The binder covers a surface of a bacteriophage protein made of loops, strands and a little helix, where aromatic and aliphatic side chains lie among polar and charged ones.

Target sequence: MNEITTMPELEACGWFVRTKRTDVDPSGLLVADCSAANDRGSMLATLFAASPNMAEILEIVAADADAGTIMLTSGVRLAIDAALIKAGRKKAPEPVRHFTINGGV

The starting design is a helical minibinder of 69 residues: GTEEINKTAEEILKILEGYPDKEDPDRLNALILAKMVLASKDPRHKLIWFRALIRSFGRFQRSARRKAQ

Folding the sequences together gives this model.
Amino acid sequence: MNEITTMPELEACGWFVRTKRTDVDPSGLLVADCSAANDRGSMLATLFAASPNMAEILEIVAADADAGTIMLTSGVRLAIDAALIKAGRKKAPEPVRHFTINGGV
Amino acid sequence: GTEEINKTAEEILKILEGYPDKEDPDRLNALILAKMVLASKDPRHKLIWFRALIRSFGRFQRSARRKAQ
């Protein structure tokens, strides 16, 4: 089941975000229409098209930190985790279980 | 069908190419979409681009009419 984890690369096309064009798909698939943002629309489309790449890099950095290959300050690691959670790429931590004697058990 | 979609996109493209204000943002927006409809080989992708084109061209037409008043 690779379809969810192997999304086609995205690119900006003016005010629009599309999947990357290929010989078999020369227009790509329209993913987002940023034209309602007027003057900011093309900038937003560019940012949004890059967002999966940015999220992937953050995931790699976090994995390298977990493996001990690199060192991150705790503040930087918390910021990475928050960004990935906001993007839906990481599950939010469970709440602390100190509101009852056995944490709700 | 696909033939009707392509014909409509070509008509829209011709209208946009002939419009005197070449830098009108609504024109440029619709122009991109018309080109994507015509370039698309996958009928589902073509339809999605086409729906976007119809919305964008409507916006262009309303804007163009206001500027002519």

All structures and binding effects here are computed, and experiments would be needed to confirm them. Each candidate makes one substitution in the binder and is compared with the reference, the best design so far.

## Candidate 1

Binder Ser40, in a loop, hydrogen-bonds to target Ser27. What does Ser40Asn do?

Prediction: Computed binding goes down, and the model cannot place the binder with confidence. The longer amide may not fit where the small hydroxyl does.

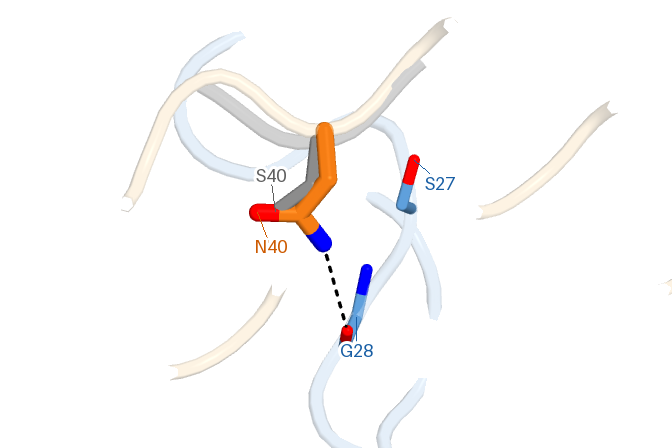
Ser40Asn beside target Ser27 and Gly28, with the old side chain gray, the new one orange and target residues blue. The close-ups each come from a single predicted structure, whose polar contacts are dashed; some don't hold up in repeat predictions, and the text doesn't count them.

## Candidate 2

Leu28, on the binder's second helix, rests against target Trp15. How does Leu28Lys fare?

Prediction: This candidate is more likely to bind, by the model, and becomes the reference. Lys28 has no steady target contact, but binder Asn29 gains a hydrogen bond to the target's Trp15 backbone, and binder Trp49 gains one to target Ser27. Binder Ile32 shifts from target Trp15 and Phe16 to Cys13, while binder Arg59 loses a hydrogen bond to target Ser35. The benefit may come from this resettling, though the contacts give no clear cause.

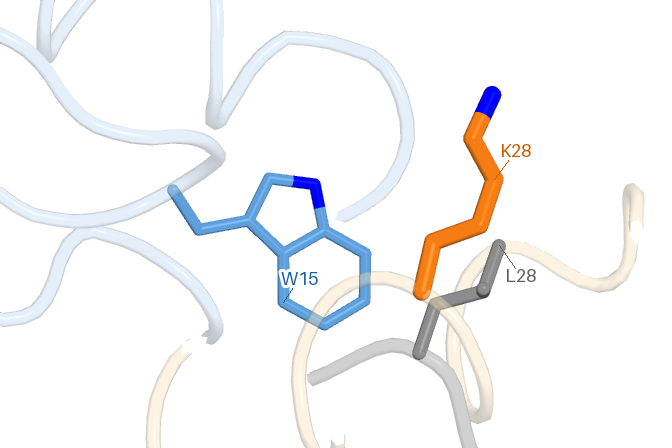
Leu28Lys beside target Trp15.

## Candidate 3

Arg55, on the binder's third helix, forms a salt bridge with target Asp33. What follows from Arg55Glu?

Prediction: A large predicted loss, with no reliable bound arrangement. Reversing the charge probably turns attraction to the aspartate into repulsion.

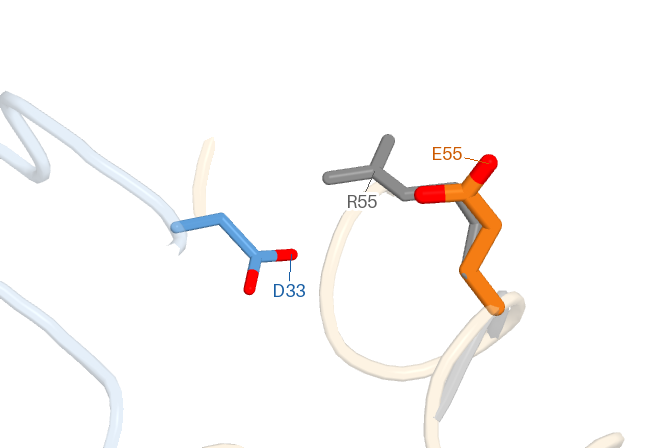
Arg55Glu overlaid on the reference pose, near target Asp33.

## Candidate 4

Binder Trp49, on the third helix, touches target Arg18 and Ser27 through Leu30, hydrogen-bonding to Ser27 and the Gly28 backbone. What happens with Trp49Phe?

Prediction: Predicted binding is greatly reduced, and the binder's placement is uncertain. Phenylalanine is still aromatic, but its smaller ring lacks the indole NH, so it probably gives up both packing and hydrogen bonding.

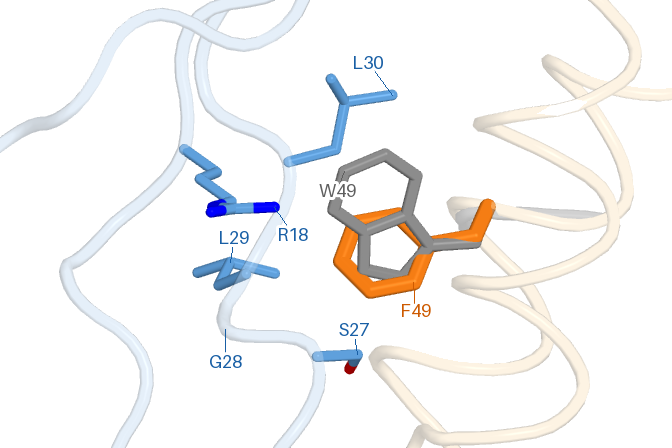
Trp49Phe overlaid on the reference pose, with target Arg18 and Ser27 through Leu30.

## Candidate 5

His45, on the binder's third helix, hydrogen-bonds to target Asp25 and lies against target Leu29. What is the effect of His45Asp?

Prediction: The substitution is predicted to be strongly deleterious, leaving no well-defined complex. A carboxylate would likely repel target Asp25.

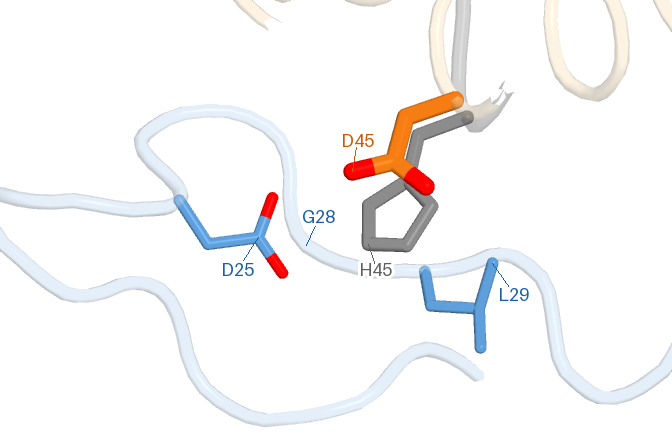
His45Asp with target Asp25, Gly28 and Leu29.

## Candidate 6

His45Met replaces the same binder histidine, the partner of target Asp25 and Leu29. How does it compare?

Prediction: Computed binding goes down sharply, and no dependable pose emerges. Methionine adds no negative charge, which suggests that losing the histidine's hydrogen bond or ring shape is costly in itself.

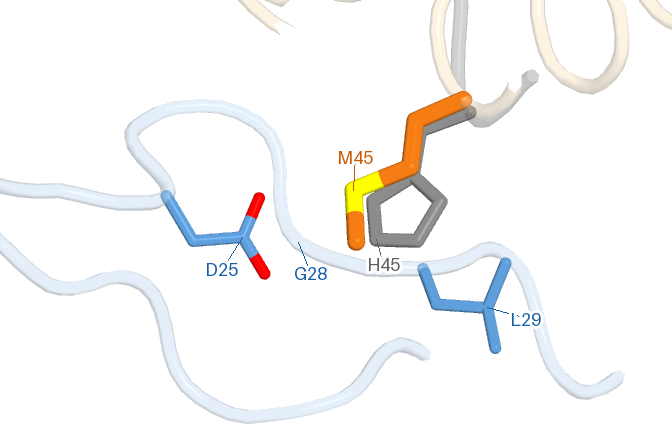
His45Met with target Asp25, Gly28 and Leu29.

## Candidate 7

In the reference, binder Arg59 on the third helix lies against target Trp15 and hydrogen-bonds to target Asn38 and the Ser35 backbone. What does Arg59Phe do?

Prediction: Predicted binding is reduced, with the pose left in doubt. A phenyl ring could meet the tryptophan, but it cannot donate those hydrogen bonds, which may explain the loss.

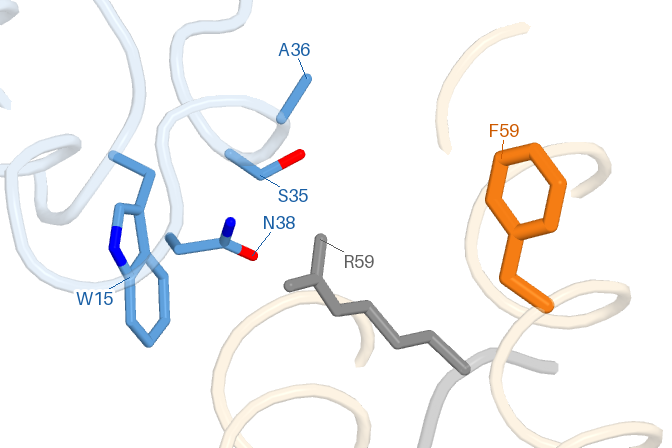
Arg59Phe with target Trp15, Ser35, Ala36 and Asn38.

## Candidate 8

Binder Asn29, on the second helix, touches target Trp15 and Phe16 and hydrogen-bonds to the Trp15 backbone. What comes of Asn29Asp?

Prediction: This candidate is far less likely to bind, by the model, and has no settled placement. Aspartate keeps the size but lacks the amide donor, and its charge is probably hard to accommodate beside aromatic rings.

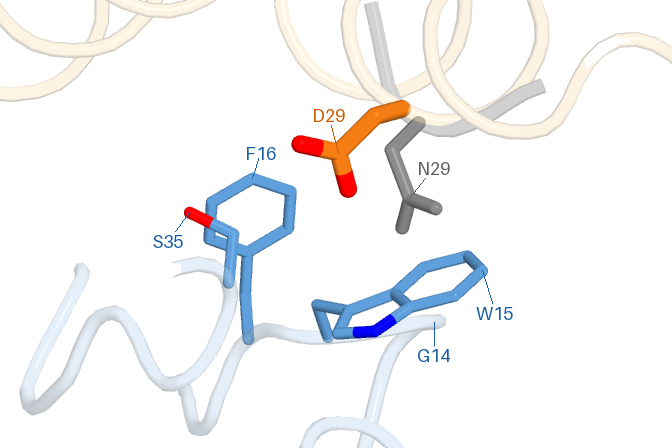
Asn29Asp with target Gly14, Trp15, Phe16 and Ser35.

## Candidate 9

Asn29Val exchanges the binder amide beside target Trp15 and Phe16 for a small hydrophobic group. How does it fare?

Prediction: Computed binding goes down steeply, without a trustworthy pose. Valine's side chain cannot hydrogen-bond to the target backbone, and hydrophobicity apparently does not compensate.

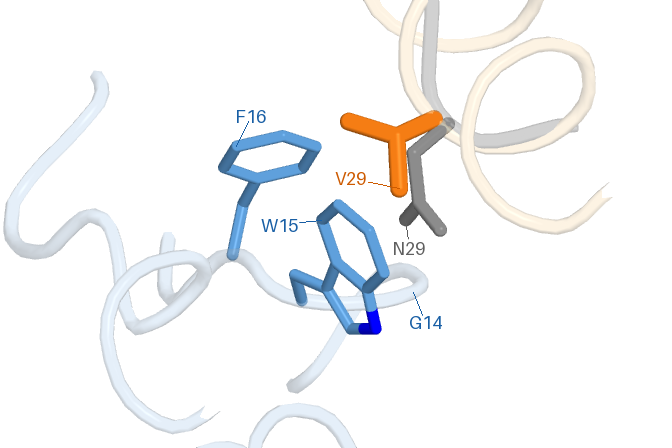
Asn29Val overlaid on the reference pose, with target Gly14, Trp15 and Phe16.

## Candidate 10

Asn29Phe puts an aromatic ring where the binder asparagine meets target Trp15 and Phe16. What is the result?

Prediction: The predicted loss is large, and the complex is poorly defined. Crowding may add to the cost of the missing hydrogen bond.

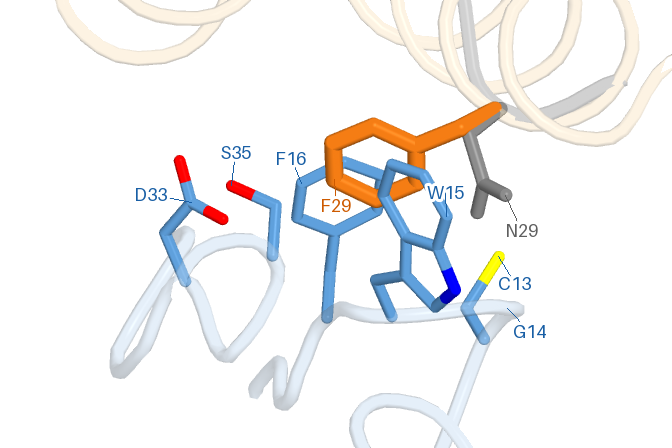
Asn29Phe overlaid on the reference pose, with target Cys13 through Phe16, Asp33 and Ser35.

## Candidate 11

Met36, on the binder's second helix, touches target Ser27. What happens with Met36Glu?

Prediction: Predicted binding is greatly improved, and this becomes the reference. Glu36 forms salt bridges with target Arg18 and Arg21, and adds side-chain and backbone hydrogen bonds to its contact with target Ser27. Binder Ser40 now bonds to that serine through its backbone, while binder Trp49 loses its bond to the serine and its contact with target Leu29. Pairing a carboxylate with two arginines probably drives the gain.

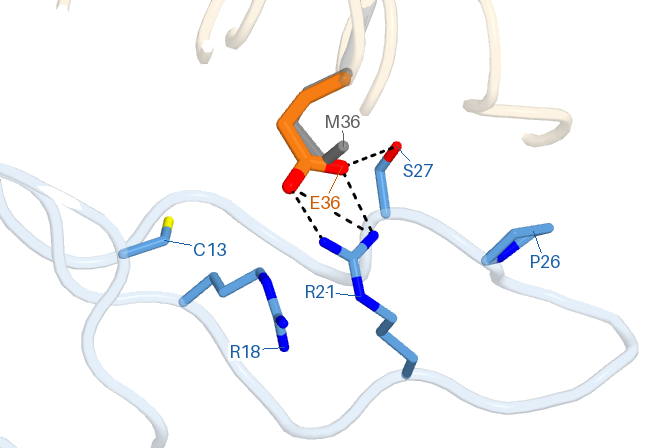
Met36Glu with target Cys13, Arg18, Arg21, Pro26 and Ser27.

## Candidate 12

Binder Asn29 still touches target Trp15 and Phe16 and bonds to the Trp15 backbone. What does Asn29Ile do in this reference?

Prediction: It is predicted to be strongly deleterious, and the model finds no convincing pose. Like aspartate, valine and phenylalanine, isoleucine lacks a side-chain hydrogen-bond donor, the likeliest shared cause.

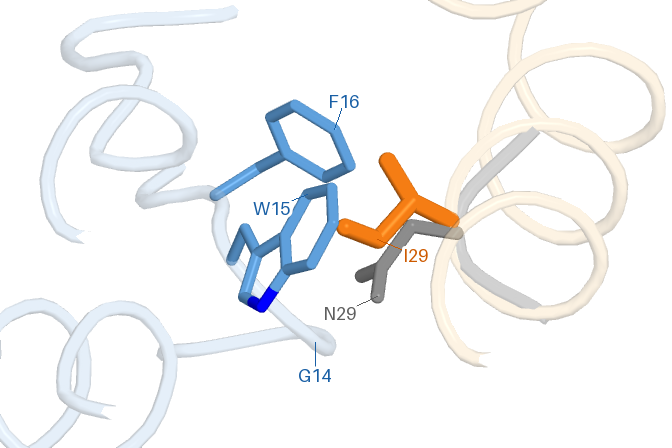
Asn29Ile overlaid on the reference pose, with target Gly14, Trp15 and Phe16.

## Candidate 13

Binder Arg55 pairs with target Asp33 in a salt bridge. How does Arg55Lys compare?

Prediction: Predicted binding is essentially unchanged, and the reference keeps arginine. Lysine only grazes target Asp33. Taken with the glutamate result, this suggests that charge matters more here than an exact salt bridge.

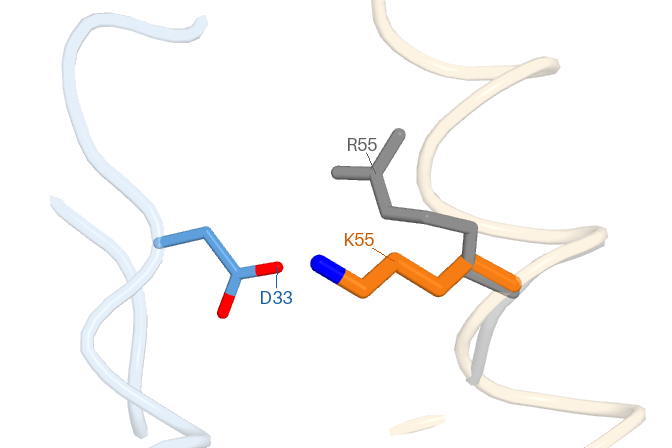
Arg55Lys beside target Asp33.

## Candidate 14

Binder Glu36 pairs with target Arg18 and Arg21 and hydrogen-bonds to target Ser27. What follows from Glu36Thr?

Prediction: A large predicted loss. Threonine touches target Ser27 but makes none of those polar interactions, probably because it is short and uncharged. Among other shifts, binder Asn29 loses its bond to the target backbone and binder Ile32 leaves target Cys13.

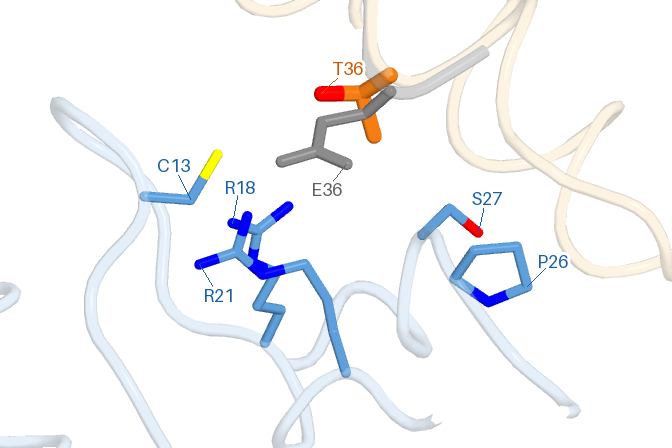
Glu36Thr with target Cys13, Arg18, Arg21, Pro26 and Ser27.

## Candidate 15

Lys41, in a binder loop, hydrogen-bonds to the backbone of target Asp23 and rests on target Pro26. What is the effect of Lys41Glu?

Prediction: By the model, this candidate is much less likely to bind, and its position is unresolved. Glutamate cannot donate the hydrogen bond and may be repelled by target Asp23 and Asp25.

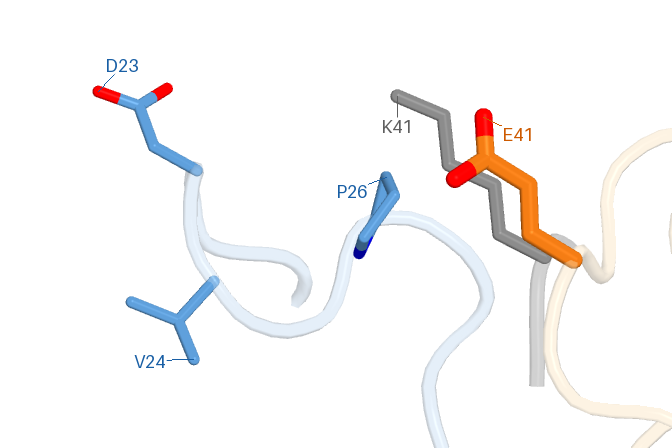
Lys41Glu with target Asp23, Val24 and Pro26.

## Candidate 16

Ser56, on the binder's third helix, has no consistent contact with the target. What does Ser56Leu do?

Prediction: Computed binding goes up, and the substitution joins the reference. Leu56 lies against target Trp15, and binder Ile32 regains contact with target Phe16. The larger nonpolar side chain probably fills space beside this aromatic patch.

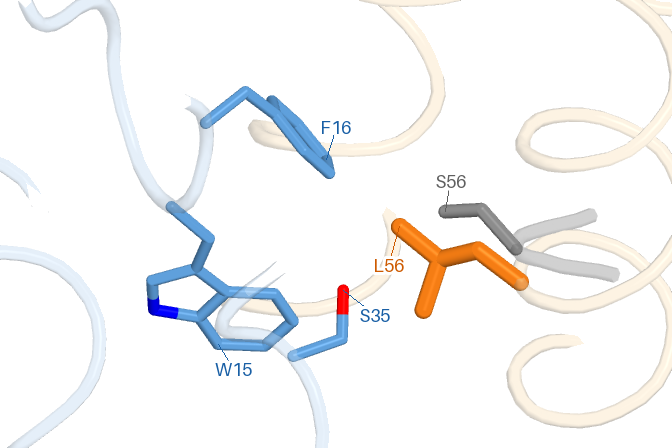
Ser56Leu with target Trp15, Phe16 and Ser35.

## Candidate 17

Binder Trp49 now touches target Arg18, Ser27 and Leu30 and hydrogen-bonds to the Gly28 backbone. How does Trp49Arg fare?

Prediction: Predicted binding is severely reduced, with no secure placement. Arginine can donate hydrogen bonds, but it probably misses the indole's broad packing and may repel target Arg18.

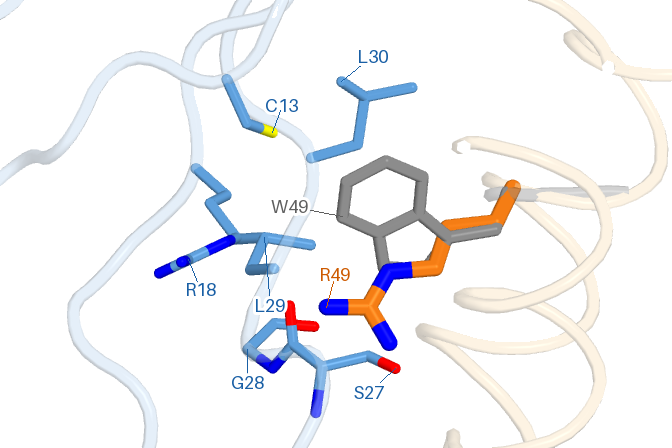
Trp49Arg overlaid on the reference pose, with target Cys13, Arg18 and Ser27 through Leu30.

## Candidate 18

Asp26, on the binder's second helix, only brushes target Trp15. What comes of Asp26Tyr?

Prediction: The substitution is predicted to be about neutral and is not kept. Tyr26 rests against target Trp15, and binder Arg59 gains contacts with target Ser35. However, Arg59 leaves that tryptophan and binder Ile32 leaves target Phe16, so the changes may cancel.

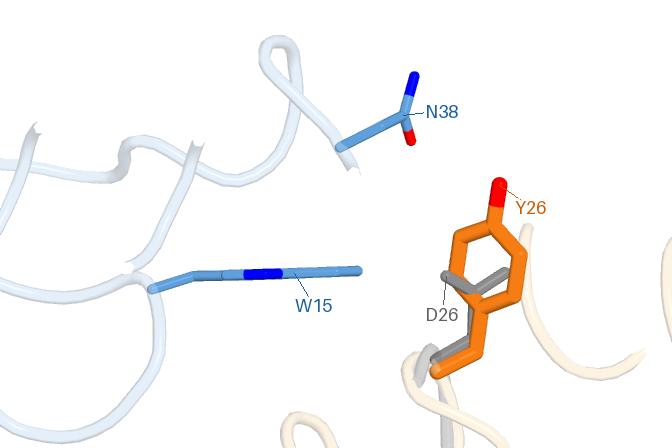
Asp26Tyr with target Trp15 and Asn38.

## What this target wants

The best design carries Leu28Lys + Met36Glu + Ser56Leu, with a confidently modelled interface and a large predicted gain over the start.

Final sequence: GTEEINKTAEEILKILEGYPDKEDPDRKNALILAKEVLASKDPRHKLIWFRALIRLFGRFQRSARRKAQ

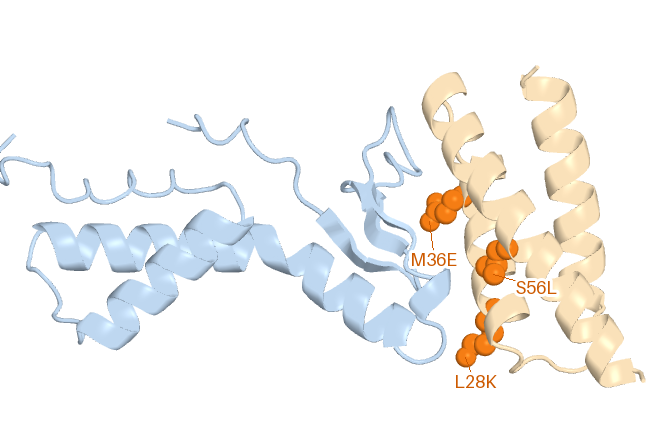
The final complex, with the target pale blue, the binder pale orange and the side chains of Leu28Lys + Met36Glu + Ser56Leu as orange spheres.

Along the target loop from Asp23 to Leu30, the predictions favor keeping the binder's Trp49 for its broad ring and NH, His45 for its bond to target Asp25, Lys41 as a positive donor, and the small Ser40. They also favor matched charges: glutamate at binder position 36 facing target Arg18 and Arg21, and arginine or lysine at 55 facing target Asp33.

Around target Trp15 and Phe16, they favor a mixture of packing and hydrogen bonding. Binder Leu56 supplies nonpolar contact, while binder Asn29 and Arg59 bond to the target backbone. Lysine is preferred to leucine at binder position 28, apparently for indirect reasons.

The predictions argue against acidic residues at binder positions 29, 41, 45 and 55, and against trading the hydrogen-bond donors at 29, 45, 49 and 59 for purely hydrophobic side chains, even where the neighboring target surface is aromatic.